# A minibinder against an archaeal DUF2769 protein

An isoleucine on a target helix sits in the middle of this site, a greasy side chain with arginines, glutamates, a threonine and a tyrosine around it. The target is a DUF2769 domain-containing protein from Archaea, possibly a single domain of it, and the design is a 63-residue minibinder. All structures and effects described here are computed predictions, judged at the interface, and none is measured.

Target: MKVLEKGCSIDSRDRWVEDDERNFRECYCPGCPTHNECMKAGGEKLYCARQTSRCEIVRRGCECGECTVAIRARLSLNYYCQDGPARF

Starting binder: QPLLTEEEFIFFVRRLIKKGKSLSEAVIILRRLMKRNGYTNEDYIKKQIKLFKKIFKKLKKLQ

Computed backbone of the complex, before any changes:
């Protein structure tokens, strides 16, 4: 049970986001106002499970609060496209 | 498959209340979320909204 120091066992907090078909389908990133043409050309989405964008980012609002992937995983942050996956 | 479990709805509602959303605003957001995810069955939508409203009113009282 050493995971508590790293936050790896967080059943009551932010959960690990799987890179699976359901989360890929439900990811709202392509409809987000911050999701730009560079990100679309790279097919980028699901940053909360994958990694930060390789594109230049201008923050124009974040819709993670209305994303079922983020809700199911209890994600508490915004701009995963810039800041990366939830830490564990 | 369900949109969200009751626990997931509770998390969602707490966040909406923290952001100052009214019940009517929160229902609009939920409807948009359901439509975006392909939930078009009206009976299912009504059940989800009913559950959501119950949770919202309960958590609002606890403020």
């Amino acid at each position: 049970m050493k995971v508590l120091e790293k936050g790896c066992s967080i059943d009551s907090r932010d959960r690990w986001v799987e890179d699976d078909e359901r989360n890929f389908r439900e990811c709202y990133c392509p409809g987000c106002p911050t999701h730009n043409e560079c990100m679309k050309a790279g097919g980028e989405k699901l940053y909360c499970a994958r990694q930060t964008s390789r594109c230049e980012i201008v923050r124009r609002g974040c819709e993670c609060g209305e994303c079922t992937v983020a809700i199911r995983a209890r994600l508490s942050l915004n701009y995963y496209c810039q800041d990366g996956p939830a830490r564990f | 498959q369900p949109l969200l479990t009751e626990e997931e709805f509770i998390f969602f509602v707490r966040r909406l209340i923290k952001k100052g959303k009214s019940l009517s605003e929160a229902v609009i957001i939920l409807r948009r979320l359901m439509k975006r995810n392909g939930y078009t069955n009206e009976d299912y939508i009504k059940k989800q909204i009913k559950l959501f409203k119950k949770i919202f009113k309960k958590l609002k009282k606890l403020q």

The binder meets the target through three segments. Its N-terminal loop touches target Arg22 and Ile71. Helix 1 runs over Ile71 toward Arg72, Arg74 and Leu75, and helix 2 faces Tyr28, Glu66 and Thr68. Each round changes the binder and compares it with the baseline, the best design up to that point.

## Helix 1

Round 1 combines E8D and R15Q, and predicted binding is stronger. Binder Asp8, one carbon shorter than glutamate, keeps the contact with target Arg72 and the salt bridge to Arg74. Arg15 donates a hydrogen bond to the backbone of target Leu75, whereas Gln15 only grazes Ser76. Meanwhile binder Leu3 gains a backbone hydrogen bond to Arg22 and settles against Thr68. A better-seated loop may explain the gain, but neither change can be credited alone. Both enter the baseline.

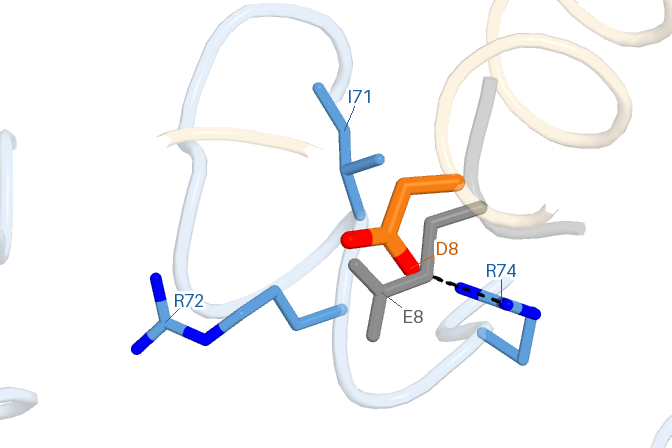
E8D near target Ile71, Arg72 and Arg74, with the old side chain in gray, the new one in orange and target residues in blue. In every panel, a dashed line is a polar contact in that particular model; the text counts only contacts that most of the models share.

Round 2 tries F12L, which leaves predicted binding about the same. Binder Phe12 rests on target Ile71, and so does leucine, suggesting that this contact does not require an aromatic ring. The baseline keeps Phe12.

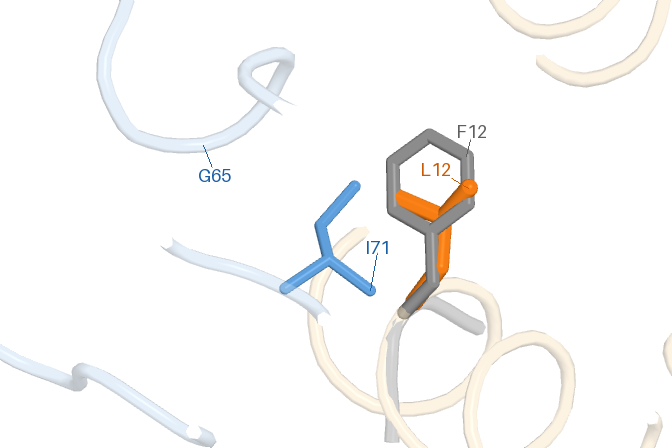
F12L beside target Gly65 and Ile71.

## The N-terminal loop and the neighboring helices

Round 3 pairs Q1S with L33I and gives stronger predicted binding. Binder Gln1 lies against target Arg22, which the smaller serine hardly reaches. On helix 2, Leu33 touches target Glu66 and Thr68, while the beta-branched Ile33 retains only Glu66. These reduced contacts do not explain the improvement. Both changes carry forward.

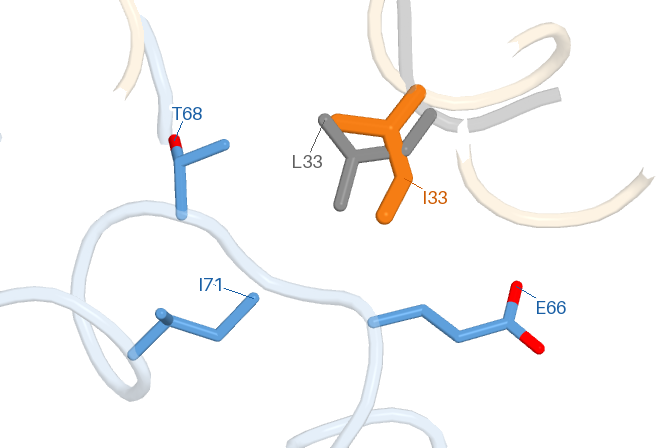
L33I near target Glu66, Thr68 and Ile71.

In round 4, L4A makes predicted binding far weaker. Binder Leu4 spans target Thr68 and Ile71, but alanine holds no lasting contact. The binder shifts, Pro2 and Leu3 lose their backbone hydrogen bonds to Arg22, and Leu3 leaves Thr68. Leu4 therefore appears to anchor the whole loop, and it stays.

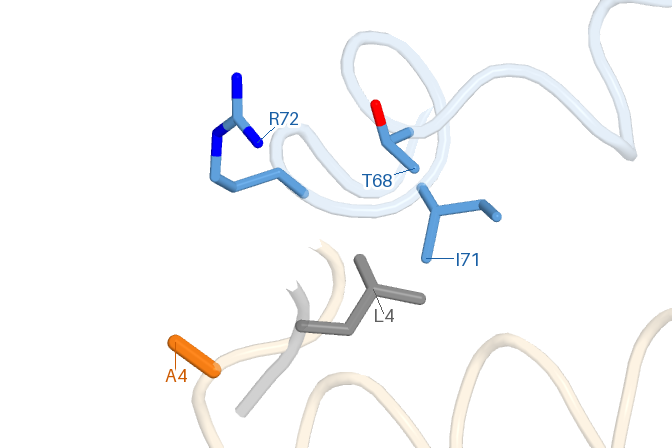
L4A near target Thr68, Ile71 and Arg72.

Round 5 brings L4N and D8F together, with much weaker predicted binding. The binder can no longer be placed reliably, so the new contacts are unknown. Asparagine puts a polar amide where Leu4 covers Thr68 and Ile71, and phenylalanine removes the charge that pairs with target Arg74. Either could be responsible, and neither is kept.

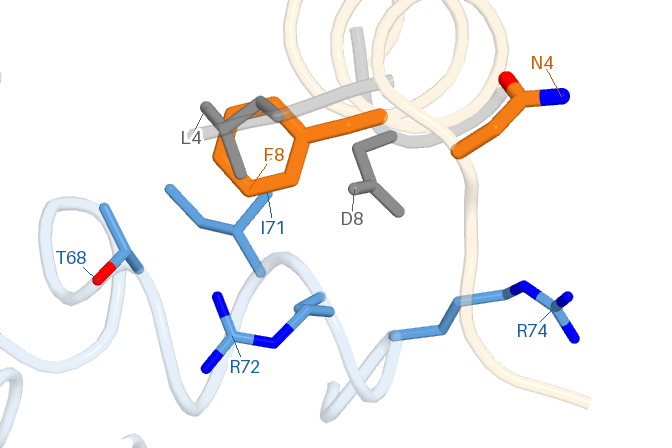
D8F and L4N with target Thr68, Ile71, Arg72 and Arg74.

With L4I and R36Y in round 6, predicted binding is again far weaker, and the binder's position is uncertain. Isoleucine is as hydrophobic as Leu4 but branches closer to the backbone, which may alter its fit on Thr68 and Ile71. Tyrosine replaces the flexible, charged Arg36 lying against target Tyr28. The effects cannot be separated, and the baseline stands.

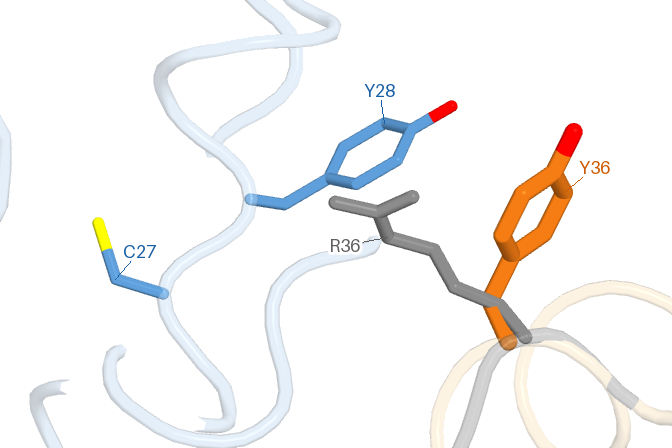
R36Y near target Cys27 and Tyr28, with the variant laid onto the earlier design's pose.

Round 7, D8N with I33V, also yields far weaker predicted binding. No dependable arrangement of the complex emerges. Asparagine keeps the size of Asp8 but cannot form its salt bridge to target Arg74, and valine trims the side chain that meets Glu66. Both look conservative, yet the pair is not tolerated and is dropped.

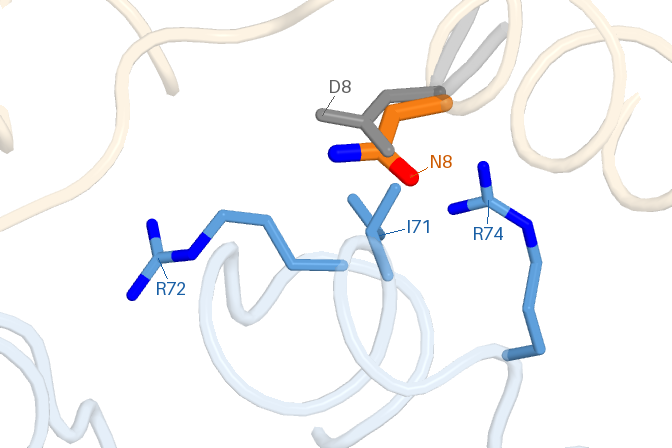
D8N near target Ile71, Arg72 and Arg74, with the variant laid onto the earlier design's pose.

## Around target Ile71

Round 8 returns to F12L, now with Ser1 and Ile33 present, and predicted binding is stronger. Leucine again takes over the contact with target Ile71, and binder Arg36 gains a hydrogen bond to Tyr28. The smaller side chain may let helix 2 settle differently in this background, though the contacts do not establish why rounds 2 and 8 differ. Leu12 joins the baseline.

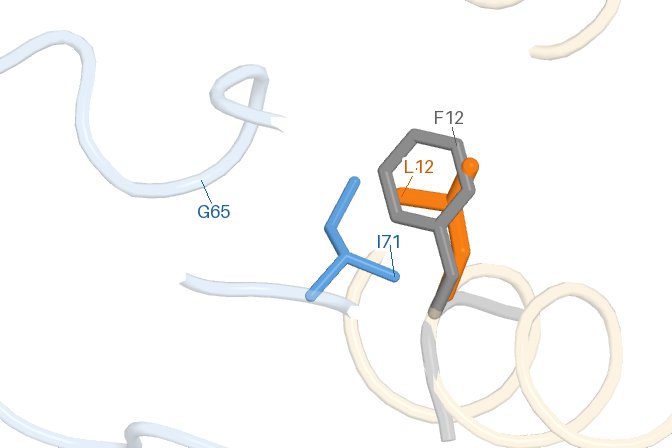
F12L with target Gly65 and Ile71.

F11N, in round 9, leaves predicted binding much weaker. Binder Phe11 lies against both target Ile71 and Arg74, and an aromatic ring suits both an aliphatic side chain and the long arm of an arginine. Asparagine touches only Arg74. A salt bridge gained between binder Glu7 and Arg74 does not compensate, which points to lost cover over Ile71 as the cost. Phe11 stays.

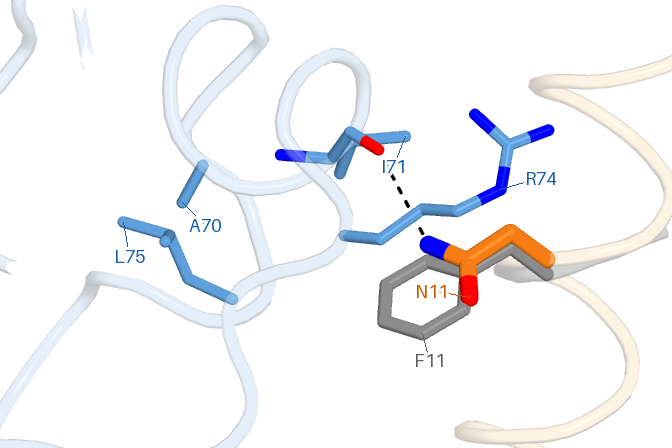
F11N among target Ala70, Ile71, Arg74 and Leu75.

Round 10 tests L3F with L12K; predicted binding is far weaker. The model finds no trustworthy placement. Phenylalanine adds bulk where Leu3 meets target Thr68 and bonds through its backbone to Arg22. Lysine brings a charge to the hydrophobic contact between Leu12 and Ile71. Both are plausible causes, and both are discarded.

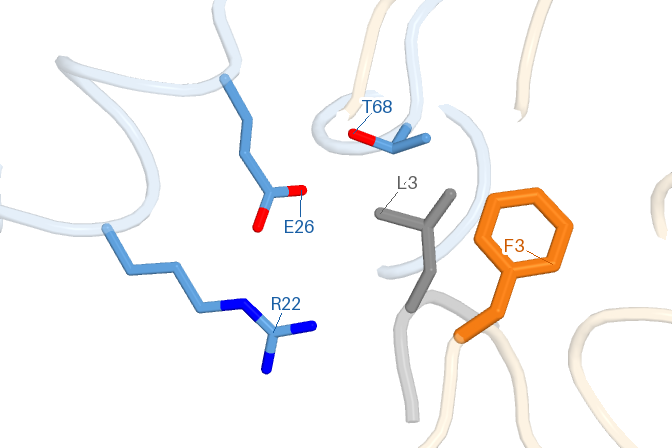
L3F near target Arg22, Glu26 and Thr68, with the variant laid onto the earlier design's pose.

For F11I and R32Y in round 11, the result is much weaker predicted binding. The docking is too uncertain to read contacts from. Isoleucine lacks the broad ring with which Phe11 spans Ile71 and Arg74, and tyrosine cannot make Arg32's salt bridge to target Glu66. The baseline is unchanged.

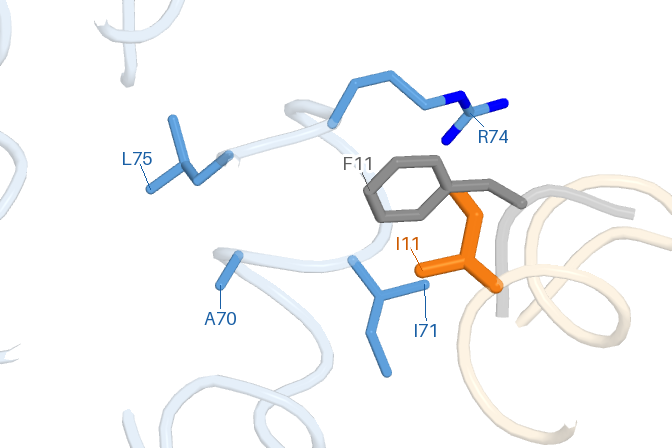
F11I among target Ala70, Ile71, Arg74 and Leu75.

## Helix 2 against target Tyr28 and Glu66

Round 12 makes K18R and R36E, and predicted binding becomes far weaker. Neither residue at binder position 18 holds a contact with the target. Arg36, by now, lies along Tyr28, hydrogen-bonds to it and forms a salt bridge with Glu66. Glu36 only leans on Tyr28, and brings a negative charge near target Glu63 and Glu66. Binder Asp8 gains contact with Ile71, while Pro2 loses its bond to Arg22. The charge reversal is the likelier cause, though it is not isolated. Neither change is kept.

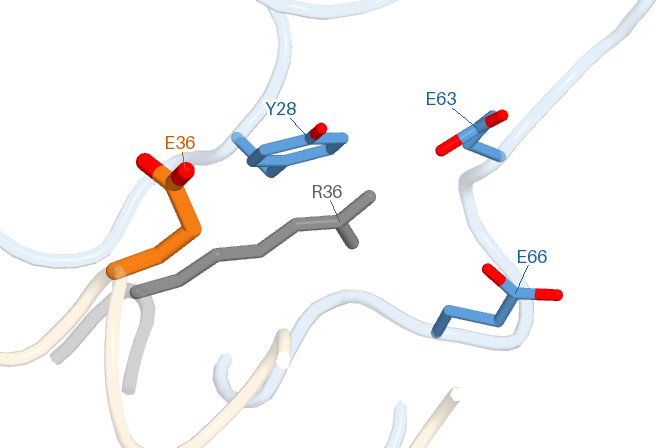
R36E near target Tyr28, Glu63 and Glu66.

In round 13, I33R with N37H produces far weaker predicted binding. The binder has no well-defined position. In the baseline, Ile33 sits against target Glu66, and Asn37 brushes Glu26 and Thr68. An arginine near Glu66 looks attractive by charge, but both replacements are larger and may crowd this face. The pair is set aside.

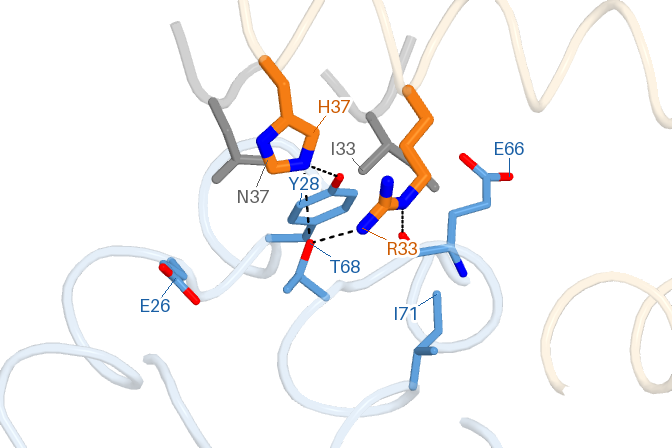
I33R and N37H with target Glu26, Tyr28, Glu66, Thr68 and Ile71.

Round 14 takes R32Y alone, and predicted binding is weaker. Binder position 32 trades its salt bridge with target Glu66 for contact and a hydrogen bond with Tyr28. Arg36 then loses its own hydrogen bond to Tyr28 and its salt bridge, bonding instead to the backbone of Glu66. The new aromatic contact seems not to repay the lost charge pairs, so Arg32 stays. The loss is milder than in round 11, suggesting that F11I contributes there.

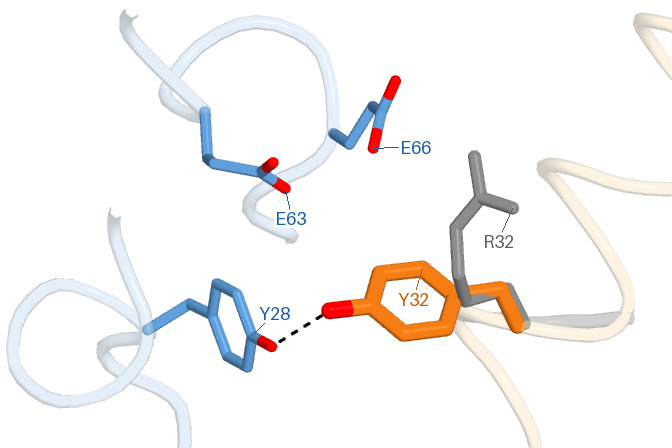
R32Y near target Tyr28, Glu63 and Glu66.

Predicted binding is also weaker with R32E in round 15. Glutamate replaces the salt bridge to target Glu66 with no persistent contact, and Arg36 rearranges as in round 14. Two very different side chains give the same pattern, implying that Arg32 both pairs with Glu66 and helps Arg36 keep its position. The baseline holds.

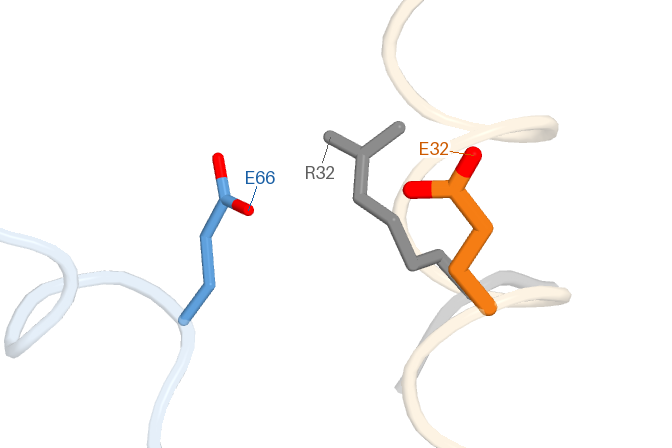
R32E beside target Glu66.

Round 16 joins S1E to R36Q, for much weaker predicted binding. Binder Ser1 skims target Arg22, and glutamate forms no stable contact despite its complementary charge. Gln36 still touches Tyr28 but loses the hydrogen bond to it and the salt bridge to Glu66. Asp8 picks up Ile71, while Pro2 and Leu3 both release Arg22. With two regions disturbed, the cause remains ambiguous, and neither change advances.

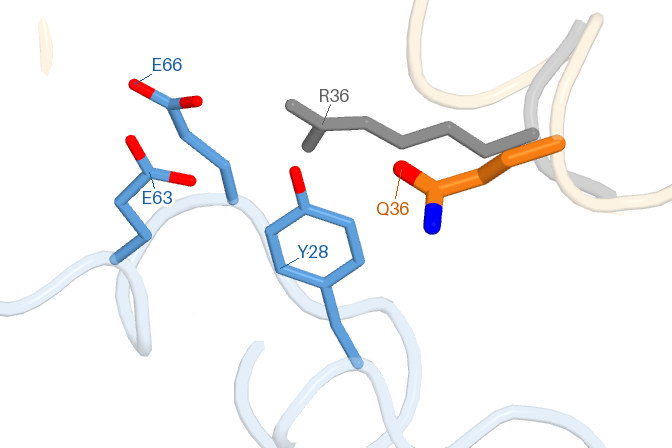
R36Q near target Tyr28, Glu63 and Glu66.

## Across the loop and both helices

L3M and F11L make up round 17, where predicted binding is far weaker. Binder Met3 keeps the contact with target Thr68 but not the backbone bond to Arg22. Leu11, like Asn11 earlier, touches Arg74 and misses Ile71, and the binder shifts. Hydrophobicity alone seems insufficient at position 11, although L3M may share the blame. Both are dropped.

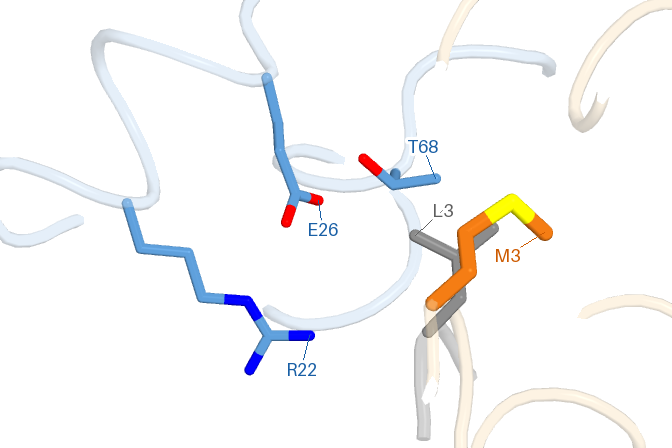
L3M near target Arg22, Glu26 and Thr68.

Round 18 couples K18E with R36Y and gives weaker predicted binding. Binder position 18 again stays clear of the target. Tyr36 lies against target Cys27 and Tyr28 and hydrogen-bonds to the Cys27 backbone, but gives up the Tyr28 hydrogen bond and the Glu66 salt bridge. Pro2 also loses its bond to Arg22. The ring may recover part of what arginine supplies, and the milder loss suggests that L4I contributes in round 6. The baseline stays.

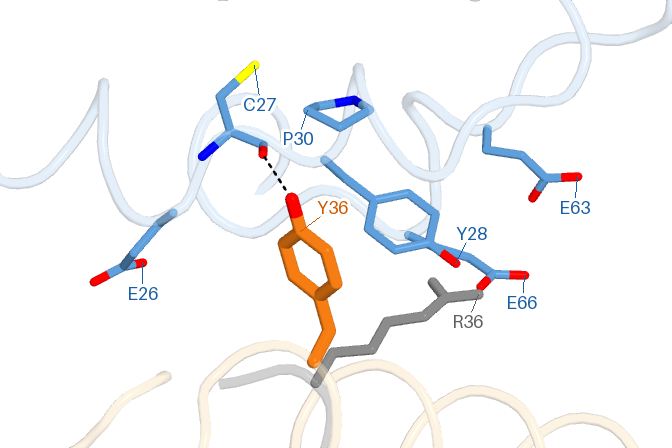
R36Y with target Glu26, Cys27, Tyr28, Pro30, Glu63 and Glu66.

In round 19, P2E plus L12A leads to far weaker predicted binding. Binder Pro2 bonds through its backbone to target Arg22, which Glu2 scarcely contacts. Ala12 still touches Ile71, with less surface to offer than leucine, and the binder moves. Lost loop rigidity or thinner hydrophobic cover could each account for this. Neither change is adopted.

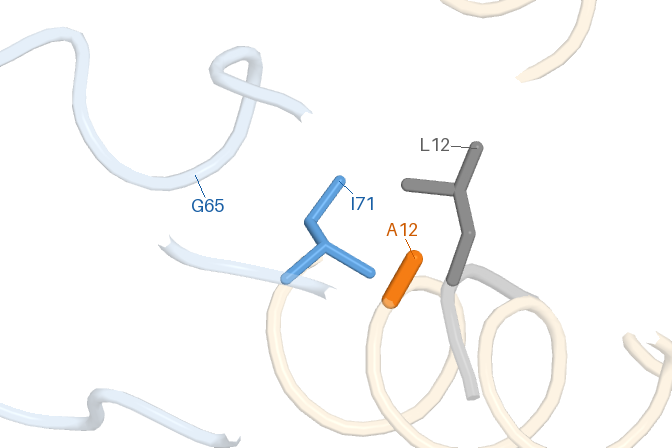
L12A beside target Gly65 and Ile71.

## The whole interface

The best design is the baseline from round 8, carrying Q1S, E8D, F12L, R15Q and L33I. Its predicted binding is far stronger than that of the starting binder, and its interface is modelled with confidence.

Final binder: SPLLTEEDFIFLVRQLIKKGKSLSEAVIILRRIMKRNGYTNEDYIKKQIKLFKKIFKKLKKLQ

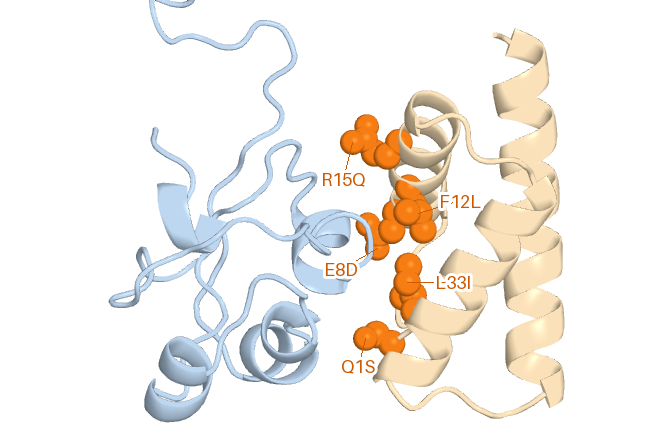
The final complex, with the target in pale blue, the binder in pale orange and side chains that differ from the start as orange spheres.

## What this target wants

The predictions favor hydrophobic cover over target Ile71 from binder Leu4, Phe11 and Leu12. Single changes support Leu4 and Phe11 most directly: position 4 appears to need enough reach to span Thr68 and Ile71, and position 11 a broad ring that spans Ile71 and Arg74. Position 12 accepts phenylalanine or leucine, with leucine preferred in the later background.

Around that center, the predictions favor matched charges: an acid at binder position 8 for target Arg74, and arginines at 32 and 36 for Glu66, with Arg36 also engaging Tyr28. Binder Ile29 and Ile33 rest against Glu66, while Pro2 and Leu3 hold Arg22 through their backbones. The support for positions 2, 3, 8, 33 and 36 comes from paired changes and is less certain, and position 29 is untested.

The predictions disfavor small or polar side chains over Ile71, acids facing Glu66, and changes that pull the N-terminal loop away from Arg22.